User: How does an antibody grip a site where charged and polar groups, many on loops, leave little greasy surface to bury?

The target is a cupin: MYVRTTAEDGYVRKNNIDVRQLYPWDGVVVPPWNSTLCSVHPHESSTKHQHATDETFIFTGGSGTVRVGDEQRDVTVGDVIYIPHGNDHVVTNTSDDTLLTFVSIYWPQPTGQPTPEPQAQAQTQEPARG

The starting Fv: VH: DVQLQESGPSLVKPSQTLSLTCSVTGDSSRIKLWSWIRKFPGNRLEYMGYVLDSRYKNYNPSLKSRISITRDTSKNQYYLDLNSVTTEDTATYYCANGGPRYWGQGTLVTVSA VL: DIVLTQSPATLSVTPGNSVSLSCRASQSVDDALHWYQQKSHESPRLLIKFADKSLSGIPSRFSGSGSGTDFTLSINSVETEDFGMYFCQQTAQSPPTFGGGTKLEIK

The predicted pose of the binder on its target:
């Protein structure tokens, strides 16, 4: 059993949100997807952004809105949003005092490329897709 | 609701460390973000930084080498330490949280010889 | 940092008249622009969030509009308790920044 606790992990500030890398997990496993835990401060919005990857958000706390292209909806704990590649998106915390938290999972399109060696890929460059 | 109250010295000499306490009362169980904001003479407001979950800290780059924000959950308090102050650090200091939704009353700190 | 430029710096008005306060951002903040009131010897009070959404308990004479880079706070039929400072704040980019303020004073 491999365990990381909140006390042992750090956040980095990216795209106007606080991001904790979950996967790849350095020294443990590099799955065919990436994952982050994202925290949006009250009254803040993620930087408008799009990727060539597909992404899903799973909301773990608070409430807010998600805009994907021209579509917008309210979100709360337990909601799941799928964002097909090439669509810009913004996550907004509409609460006055509570964090909006979600897990992001994103993955590349299938390719004929060799499977990469395990590495610290997501810890440096992948913005939270919020 | 949450109430915030700043405390600390009103006068600090140049080159010293400015240390302020924010005391938090009321229901703060949902609050994870603890921040400081200051207002200079002439009404310029500056977001100084925050601590998240008592561990993660992020500071305005203009203050990064001089500032520390810490929290003591057992006392319902969080703190500002600003090192090596100059007269340019004279301001009203607010503790704040939310967007901010909740503001302390503010405490004027004067830096002078 | 995103610079917010508020104009005018001072606005003199007779109670009962309406006014508009301007906030312009150096780059787009989408709708992540908020308005605060600060009266003499008080802490800031949040009036409007996300450009046009009033907080509970805020008088209906206060309204906000705009998106992107140009934002307006409107006060219909100014009352004597409305005099003071008004600040805009952006939260679209770290660090959050504030405008220099507009002083609303009696004419």
């Amino acid at each position: 059993m491999y365990v990381r606790t909140t006390a042992e992990d750090g956040y980095v500030r990216k795209n106007n949100i606080d991001v904790r890398q979950l996967y790849p997990w350095d020294g443990v496993v590099v799955p065919p997807w990436n994952s982050t835990l994202c925290s949006v401060h009250p009254h803040e919005s993620s930087t408008k952004h799009q990727h060539a990857t597909d992404e899903t958000f799973i909301f773990t706390g608070g409430s807010g809105t998600v805009r994907v292209g021209d579509e917008q909806r309210d979100v709360t704990v337990g909601d799941v949003i799928y964002i097909p590649h090439g669509n810009d998106h913004v996550v907004t915390n509409t609460s006055d005092d509570t964090l909006l938290t979600f897990v992001s999972i994103y993955w590349p399109q299938p390719t004929g490329q060799p499977t990469p060696e395990p590495q610290a890929q997501a810890q440096t460059q992948e913005p939270a897709r919020g | 609701d949450v109430q915030l109250q700043e405390s600390g010295p009103s006068l600090v000499k140049p080159s010293q460390t400015l240390s302020l306490t924010c005391s938090v009362t009321g229901d703060s169980s949902r609050i994870k973000l603890w921040s400081w904001i200051r207002k200079f003479p002439g009404n310029r407001l500056e977001y100084m930084g925050y601590v998240l979950d008592s561990r993660y800290k992020n500071y305005n780059p203009s203050l990064k080498s001089r500032i520390s924000i810490t929290r003591d959950t057992s006392k319902n308090q969080y703190y500002l330490d600003l090192n090596s102050v100059t007269t340019e650090d004279t301001a009203t200091y607010y503790c704040a949280n939310g967007g901010p939704r909740y503001w302390g009353q503010g405490t004027l700190v004067t830096v002078s010889a | 940092d995103i610079v917010l430029t508020q104009s005018p710096a001072t606005l003199s008005v007779t109670p009962g008249n309406s006014v508009s306060l301007s906030c312009r951002a150096s780059q787009s903040v989408d709708d992540a622009l908020h308005w605060y009131q600060q009266k003499s010897h008080e802490s800031p009070r949040l009036l409007i969030k996300f450009a046009d959404k009033s907080l509970s308990g805020i008088p209906s004479r206060f309204s906000g509009s705009g998106s992107g880079t140009d934002f307006t706070l409107s006060i219909n039929s100014v009352e004597t308790e409305d005099f003071g400072m008004y600040f805009c704040q952006q939260t679209a980019q770290s660090p959050p920044t504030f405008g220099g303020g507009t002083k609303l004073e009696i004419k």

Expert: Polar groups that shed water need replacement partners, so charge and geometry both matter. All structures and binding changes here are predictions, not measurements. Numbering runs sequentially along each chain, and each step builds on the incumbent, the best design so far.

User: Is heavy-chain L33F/R55V/Y56N with light-chain L55E harmful or helpful?

Expert: Neither, the prediction suggests, so the start stays. Heavy-chain F33 adds packing against target P42 and L99, but Y56N loses a hydrogen bond to target R13, and light-chain E55 approaches the like-charged target D96. These effects may cancel.

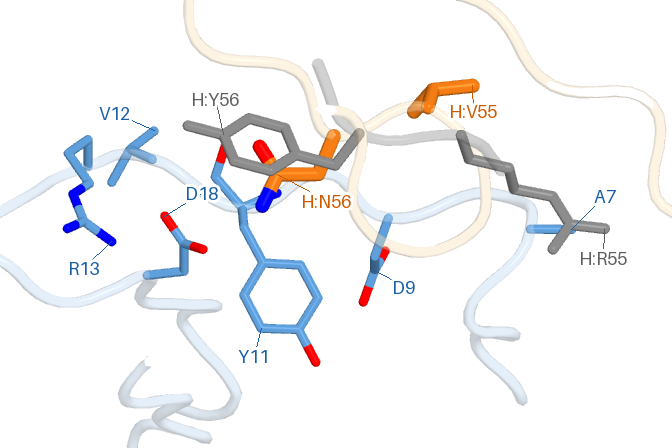
Heavy-chain Y56N/R55V near target A7, Y11 and R13, with old side chains gray, new ones orange and target residues blue. These views use one predicted model apiece and draw its polar contacts as dashes; the text goes by what most predictions agree on, which may be fewer bonds.

User: Is binding worse or better with heavy-chain L52N/Y56K and light-chain F50S/T91Y?

Expert: Far worse, as predicted. No reliable pose emerges to explain it, though light-chain T91 bonded to target H43's backbone, where tyrosine may not fit.

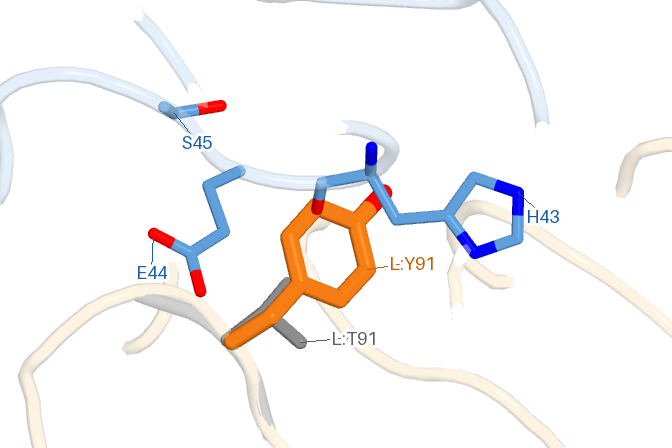
Light-chain T91Y, overlaid on the earlier pose, near target H43, E44 and S45.

User: Would heavy-chain L33F with light-chain L55V hurt how this binder sticks?

Expert: No, it is predicted to help, and both swaps carry forward. Heavy-chain leucine met only target H41; the broader phenylalanine also covers P42 and L99, plausibly burying more surface. Light-chain L55V gives up a glancing contact with target D96. Neither swap is tested alone.

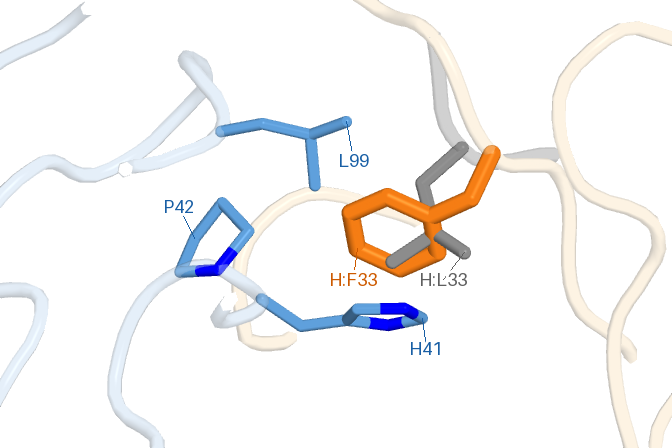
Heavy-chain L33F beside target H41, P42 and L99.

User: Could heavy-chain R30K/Y50D with light-chain F50W/A92N give a tighter hold?

Expert: No, a much looser predicted hold, despite added light-chain contacts. Heavy-chain Y50D loses hydrogen bonds to target R13 and D18 and sets a probably repulsive charge beside E44. R30K forfeits a salt bridge to target D97.

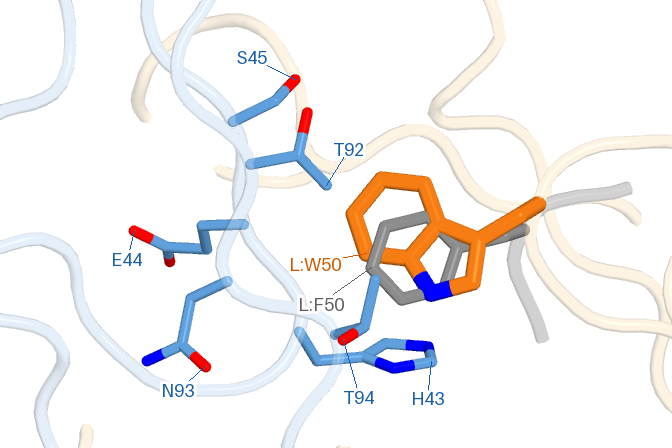
Light-chain F50W beside target H43, E44, S45, T92 and T94.

User: Is heavy-chain Y56R/G99S with light-chain A32V/P96R harmful or helpful?

Expert: Helpful, by prediction; this becomes the incumbent. The pose shifts, and heavy-chain R56 forms a salt bridge with target D18, where tyrosine only packed. Light-chain R96 pairs with target E44, which proline merely grazed, and bonds to P42's backbone. Heavy-chain S99 bonds to target D96's backbone, while light-chain V32 stays marginal. Matching two acids plausibly helps, though the swaps cannot be separated.

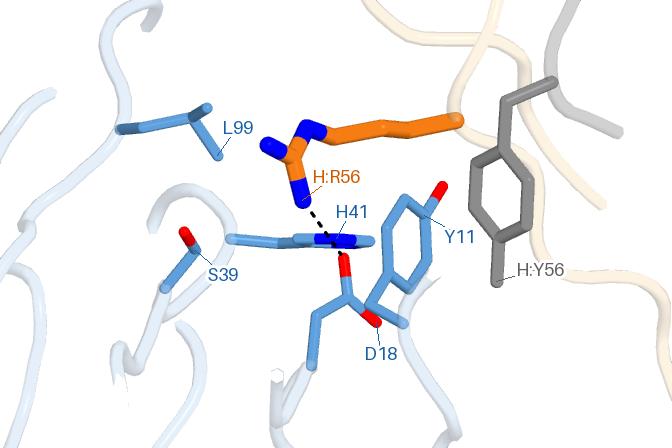
Heavy-chain Y56R near target D18, H41 and L99, with the old binder overlaid on the new pose.

User: Is binding worse or better with heavy-chain R30V/Y50T and light-chain D30Q/A92E?

Expert: Worse, as modelled. Heavy-chain T50 lacks tyrosine's hydrogen bonds to target H41 and E44. Light-chain D30Q reduces a salt bridge with target R67 to a hydrogen bond, and A92E loses a backbone bond to target S45.

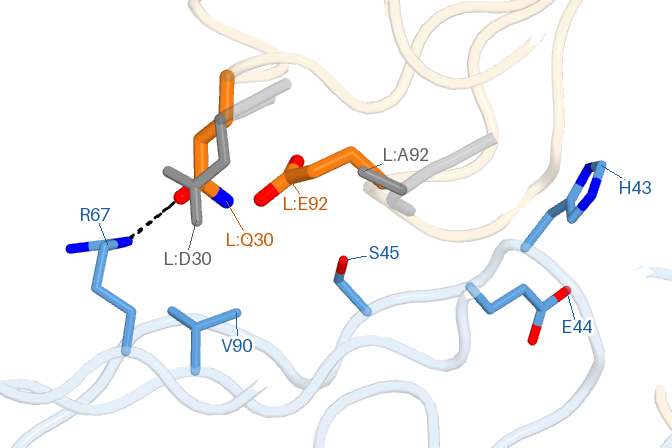
Light-chain A92E/D30Q near target S45 and R67.

User: Would light-chain F50L/S94T hurt binding?

Expert: No real effect is expected, and the incumbent stays. Leucine loses target H43 but still rests against target T94. Threonine retains serine's hydroxyl and its bonds to target N16.

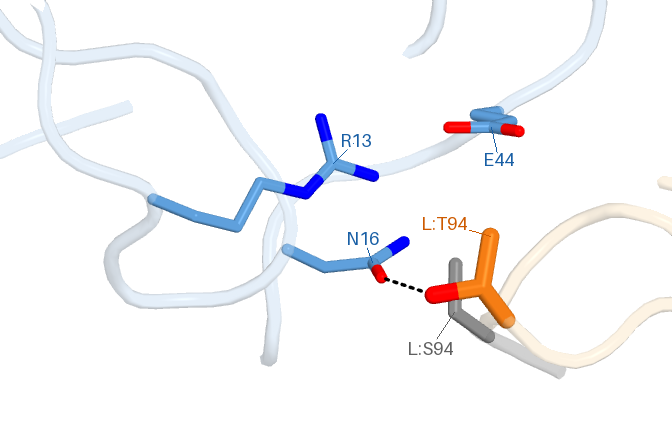
Light-chain S94T near target R13, N16 and E44.

User: Could heavy-chain F33W/L52A with light-chain D31Y/V32T tighten the hold?

Expert: No, the computed hold is looser. Tryptophan gains a hydrogen bond to target H41, but the small alanine loses leucine's packing against H41 and P42, and the bridge to target D18 disappears. Both light-chain positions remain peripheral.

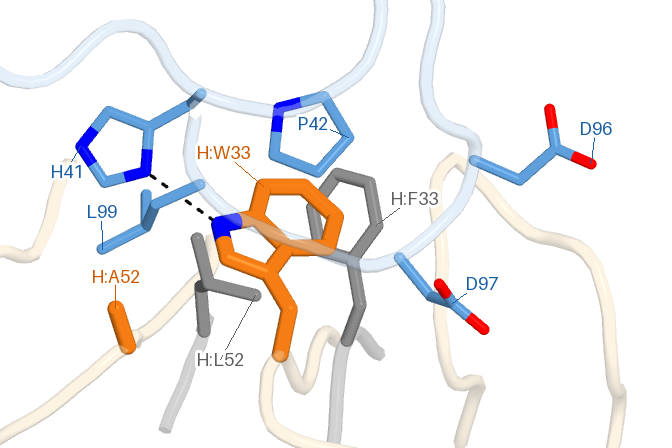
Heavy-chain F33W/L52A near target H41, P42, D97 and L99.

User: Is heavy-chain F33V/Y50S/R55T/N58W harmful or helpful?

Expert: Apparently neither in the prediction, so nothing carries forward. Serine loses tyrosine's bonds to target H41 and E44, and the target D18 bridge goes too. However, valine contacts target H41 as well as P42, and heavy-chain R30 regains its bridge to target D97, perhaps compensating.

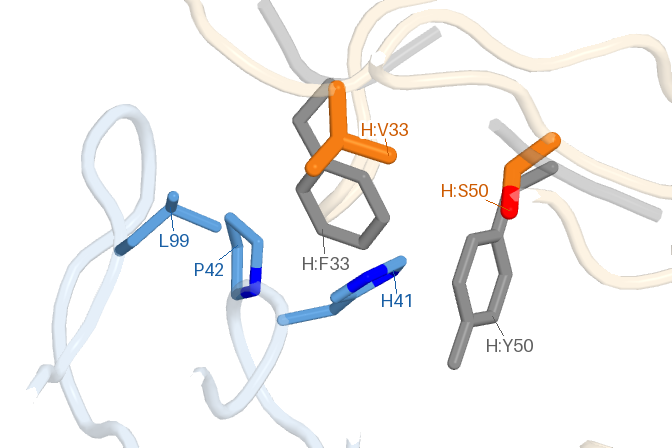
Heavy-chain F33V/Y50S near target H41, P42 and L99, with the old binder overlaid on the new pose.

User: Is binding worse or better with heavy-chain R56K/S99A and light-chain D30K/V32P?

Expert: Predicted worse. Heavy-chain K56 still pairs with target D18 but lacks arginine's contact with H41. Light-chain D30K exchanges attraction to target R67 for likely repulsion from target K48.

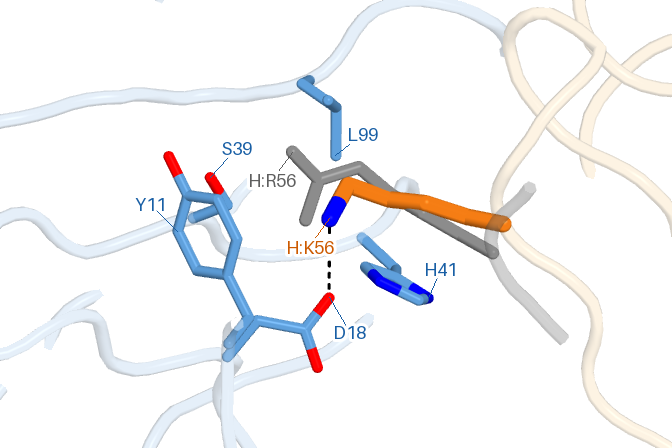
Heavy-chain R56K near target D18, H41 and L99.

User: Would heavy-chain F33Y/R55L with light-chain S94A/R96K hurt how it sticks?

Expert: Yes, it's predicted to hurt, although heavy-chain Y33 adds a bond to target H41. Light-chain S94A loses its bonds to target N16. R96K keeps the target E44 bridge but drops the bond to P42's backbone, suggesting arginine offers more than charge.

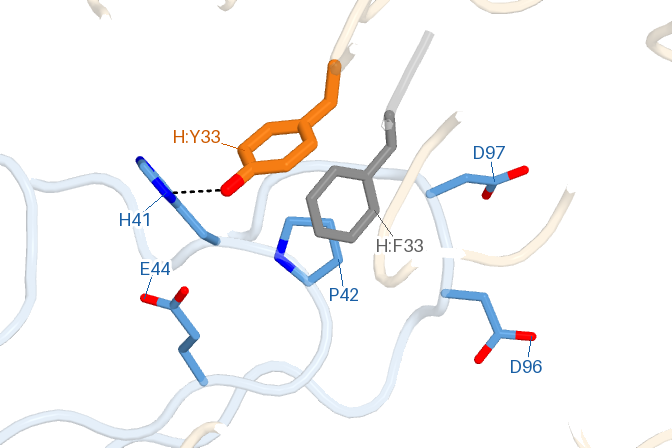
Heavy-chain F33Y beside target H41 and P42.

User: Could heavy-chain W34G/L52I/N58Y/G98D give a tighter hold?

Expert: No, a looser one is expected. Tyrosine and aspartate gain contacts with target R13 and H41, but isoleucine loses target P42 and the D18 bridge breaks. Heavy-chain W34 has no stable target contact, yet removing it may destabilize the antibody's core.

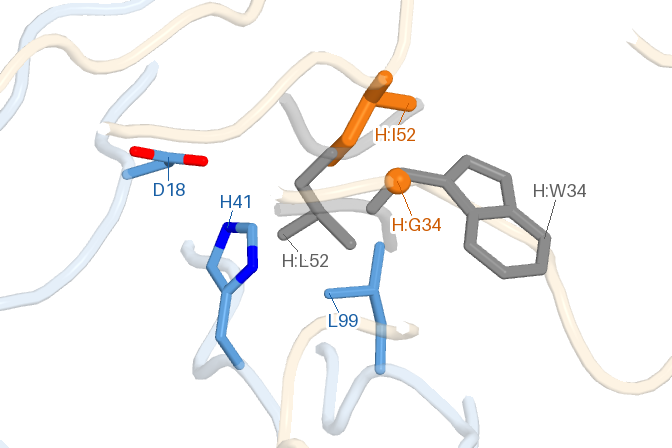
Heavy-chain L52I/W34G with target D18, H41 and L99, the old binder overlaid on the new pose.

User: Is heavy-chain Y50F/R55E with light-chain D30E/S94T harmful or helpful?

Expert: Very harmful, the prediction suggests. Without a hydroxyl, heavy-chain F50 cannot hydrogen-bond to target H41 and E44. Light-chain E30 preserves the target R67 bridge, but S94T, tolerated earlier, now loses its bonds to target N16, and its neighbours release target S45. The losses may compound.

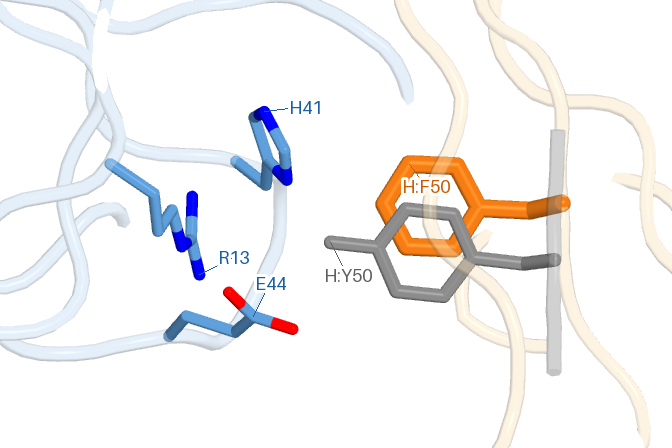
Heavy-chain Y50F near target R13, H41 and E44.

User: Is binding worse or better with heavy-chain N58G and light-chain D31Y/V32R/F50V?

Expert: Far worse, as computed. Light-chain V50 loses phenylalanine's packing against target H43 and T94, while the long light-chain R32 reaches target E44 and S45. The pose shifts, perhaps in response, and heavy-chain Y50 loses its bonds to target H41 and E44.

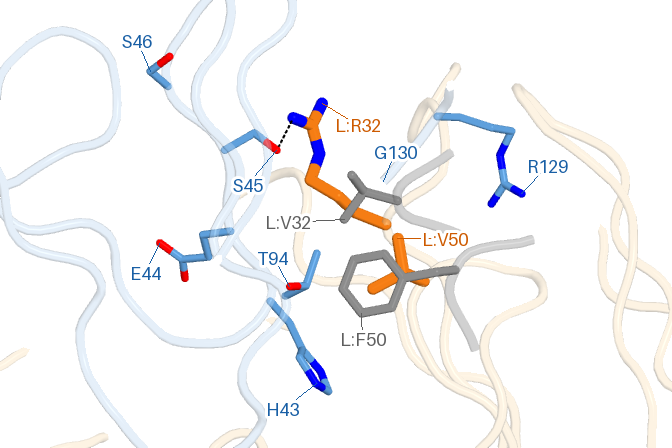
Light-chain V32R/F50V near target H43, E44, S45, T94 and R129.

User: Would heavy-chain Y50N/R56H with light-chain D30Y/T91I hurt binding?

Expert: Yes, it's predicted to hurt badly. These swaps replace the partners of target H41, E44, D18, R67 and H43, but without a dependable pose the cause is uncertain.

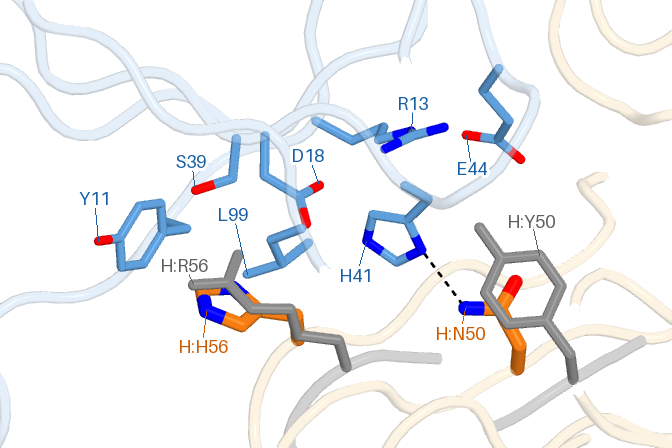
Heavy-chain R56H/Y50N with target D18, H41 and E44.

User: Which design comes out best, and what does this target want?

Expert: The best carries heavy-chain L33F/Y56R/G99S and light-chain A32V/L55V/P96R, and is predicted to bind far better than the start: VH: DVQLQESGPSLVKPSQTLSLTCSVTGDSSRIKFWSWIRKFPGNRLEYMGYVLDSRRKNYNPSLKSRISITRDTSKNQYYLDLNSVTTEDTATYYCANGSPRYWGQGTLVTVSA VL: DIVLTQSPATLSVTPGNSVSLSCRASQSVDDVLHWYQQKSHESPRLLIKFADKSVSGIPSRFSGSGSGTDFTLSINSVETEDFGMYFCQQTAQSPRTFGGGTKLEIK

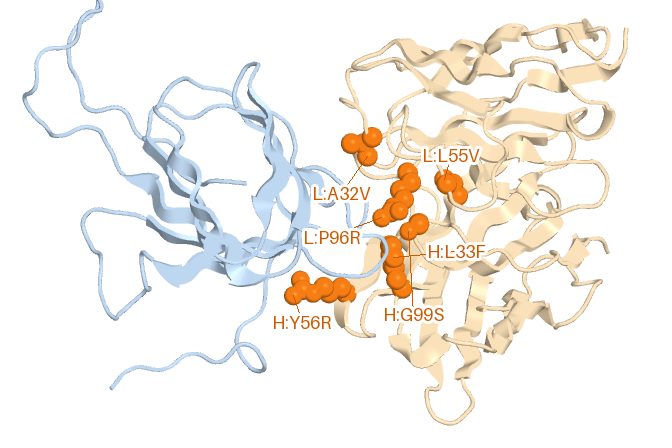
The final complex, with the target pale blue, the binder pale orange and changed side chains as orange spheres.

The predictions favor surrounding the target's H41–S45 loop with packing and hydrogen bonds. Hydrophobic heavy-chain F33 and L52 cover target P42, and light-chain F50 covers target H43 and T94, with leucine tolerated there. Heavy-chain Y50 offers its hydroxyl to target H41 and E44. Light-chain residues 91–94 bond to target N16 and the loop's backbone, while the small heavy-chain S99 meets target H43 and D96.

They also favor complementary charges: arginines at heavy-chain 56 and light-chain 96 for target D18 and E44, light-chain K49 for target D96, and an acid at light-chain 30 for target R67.

Avoid placing like charges together or stripping hydrogen-bond partners. Both variants replacing light-chain T91 with something bulkier lack a reliable pose, and replacing heavy-chain Y50 breaks even only once, alongside other new contacts. Because every step combines swaps, these preferences remain inferences.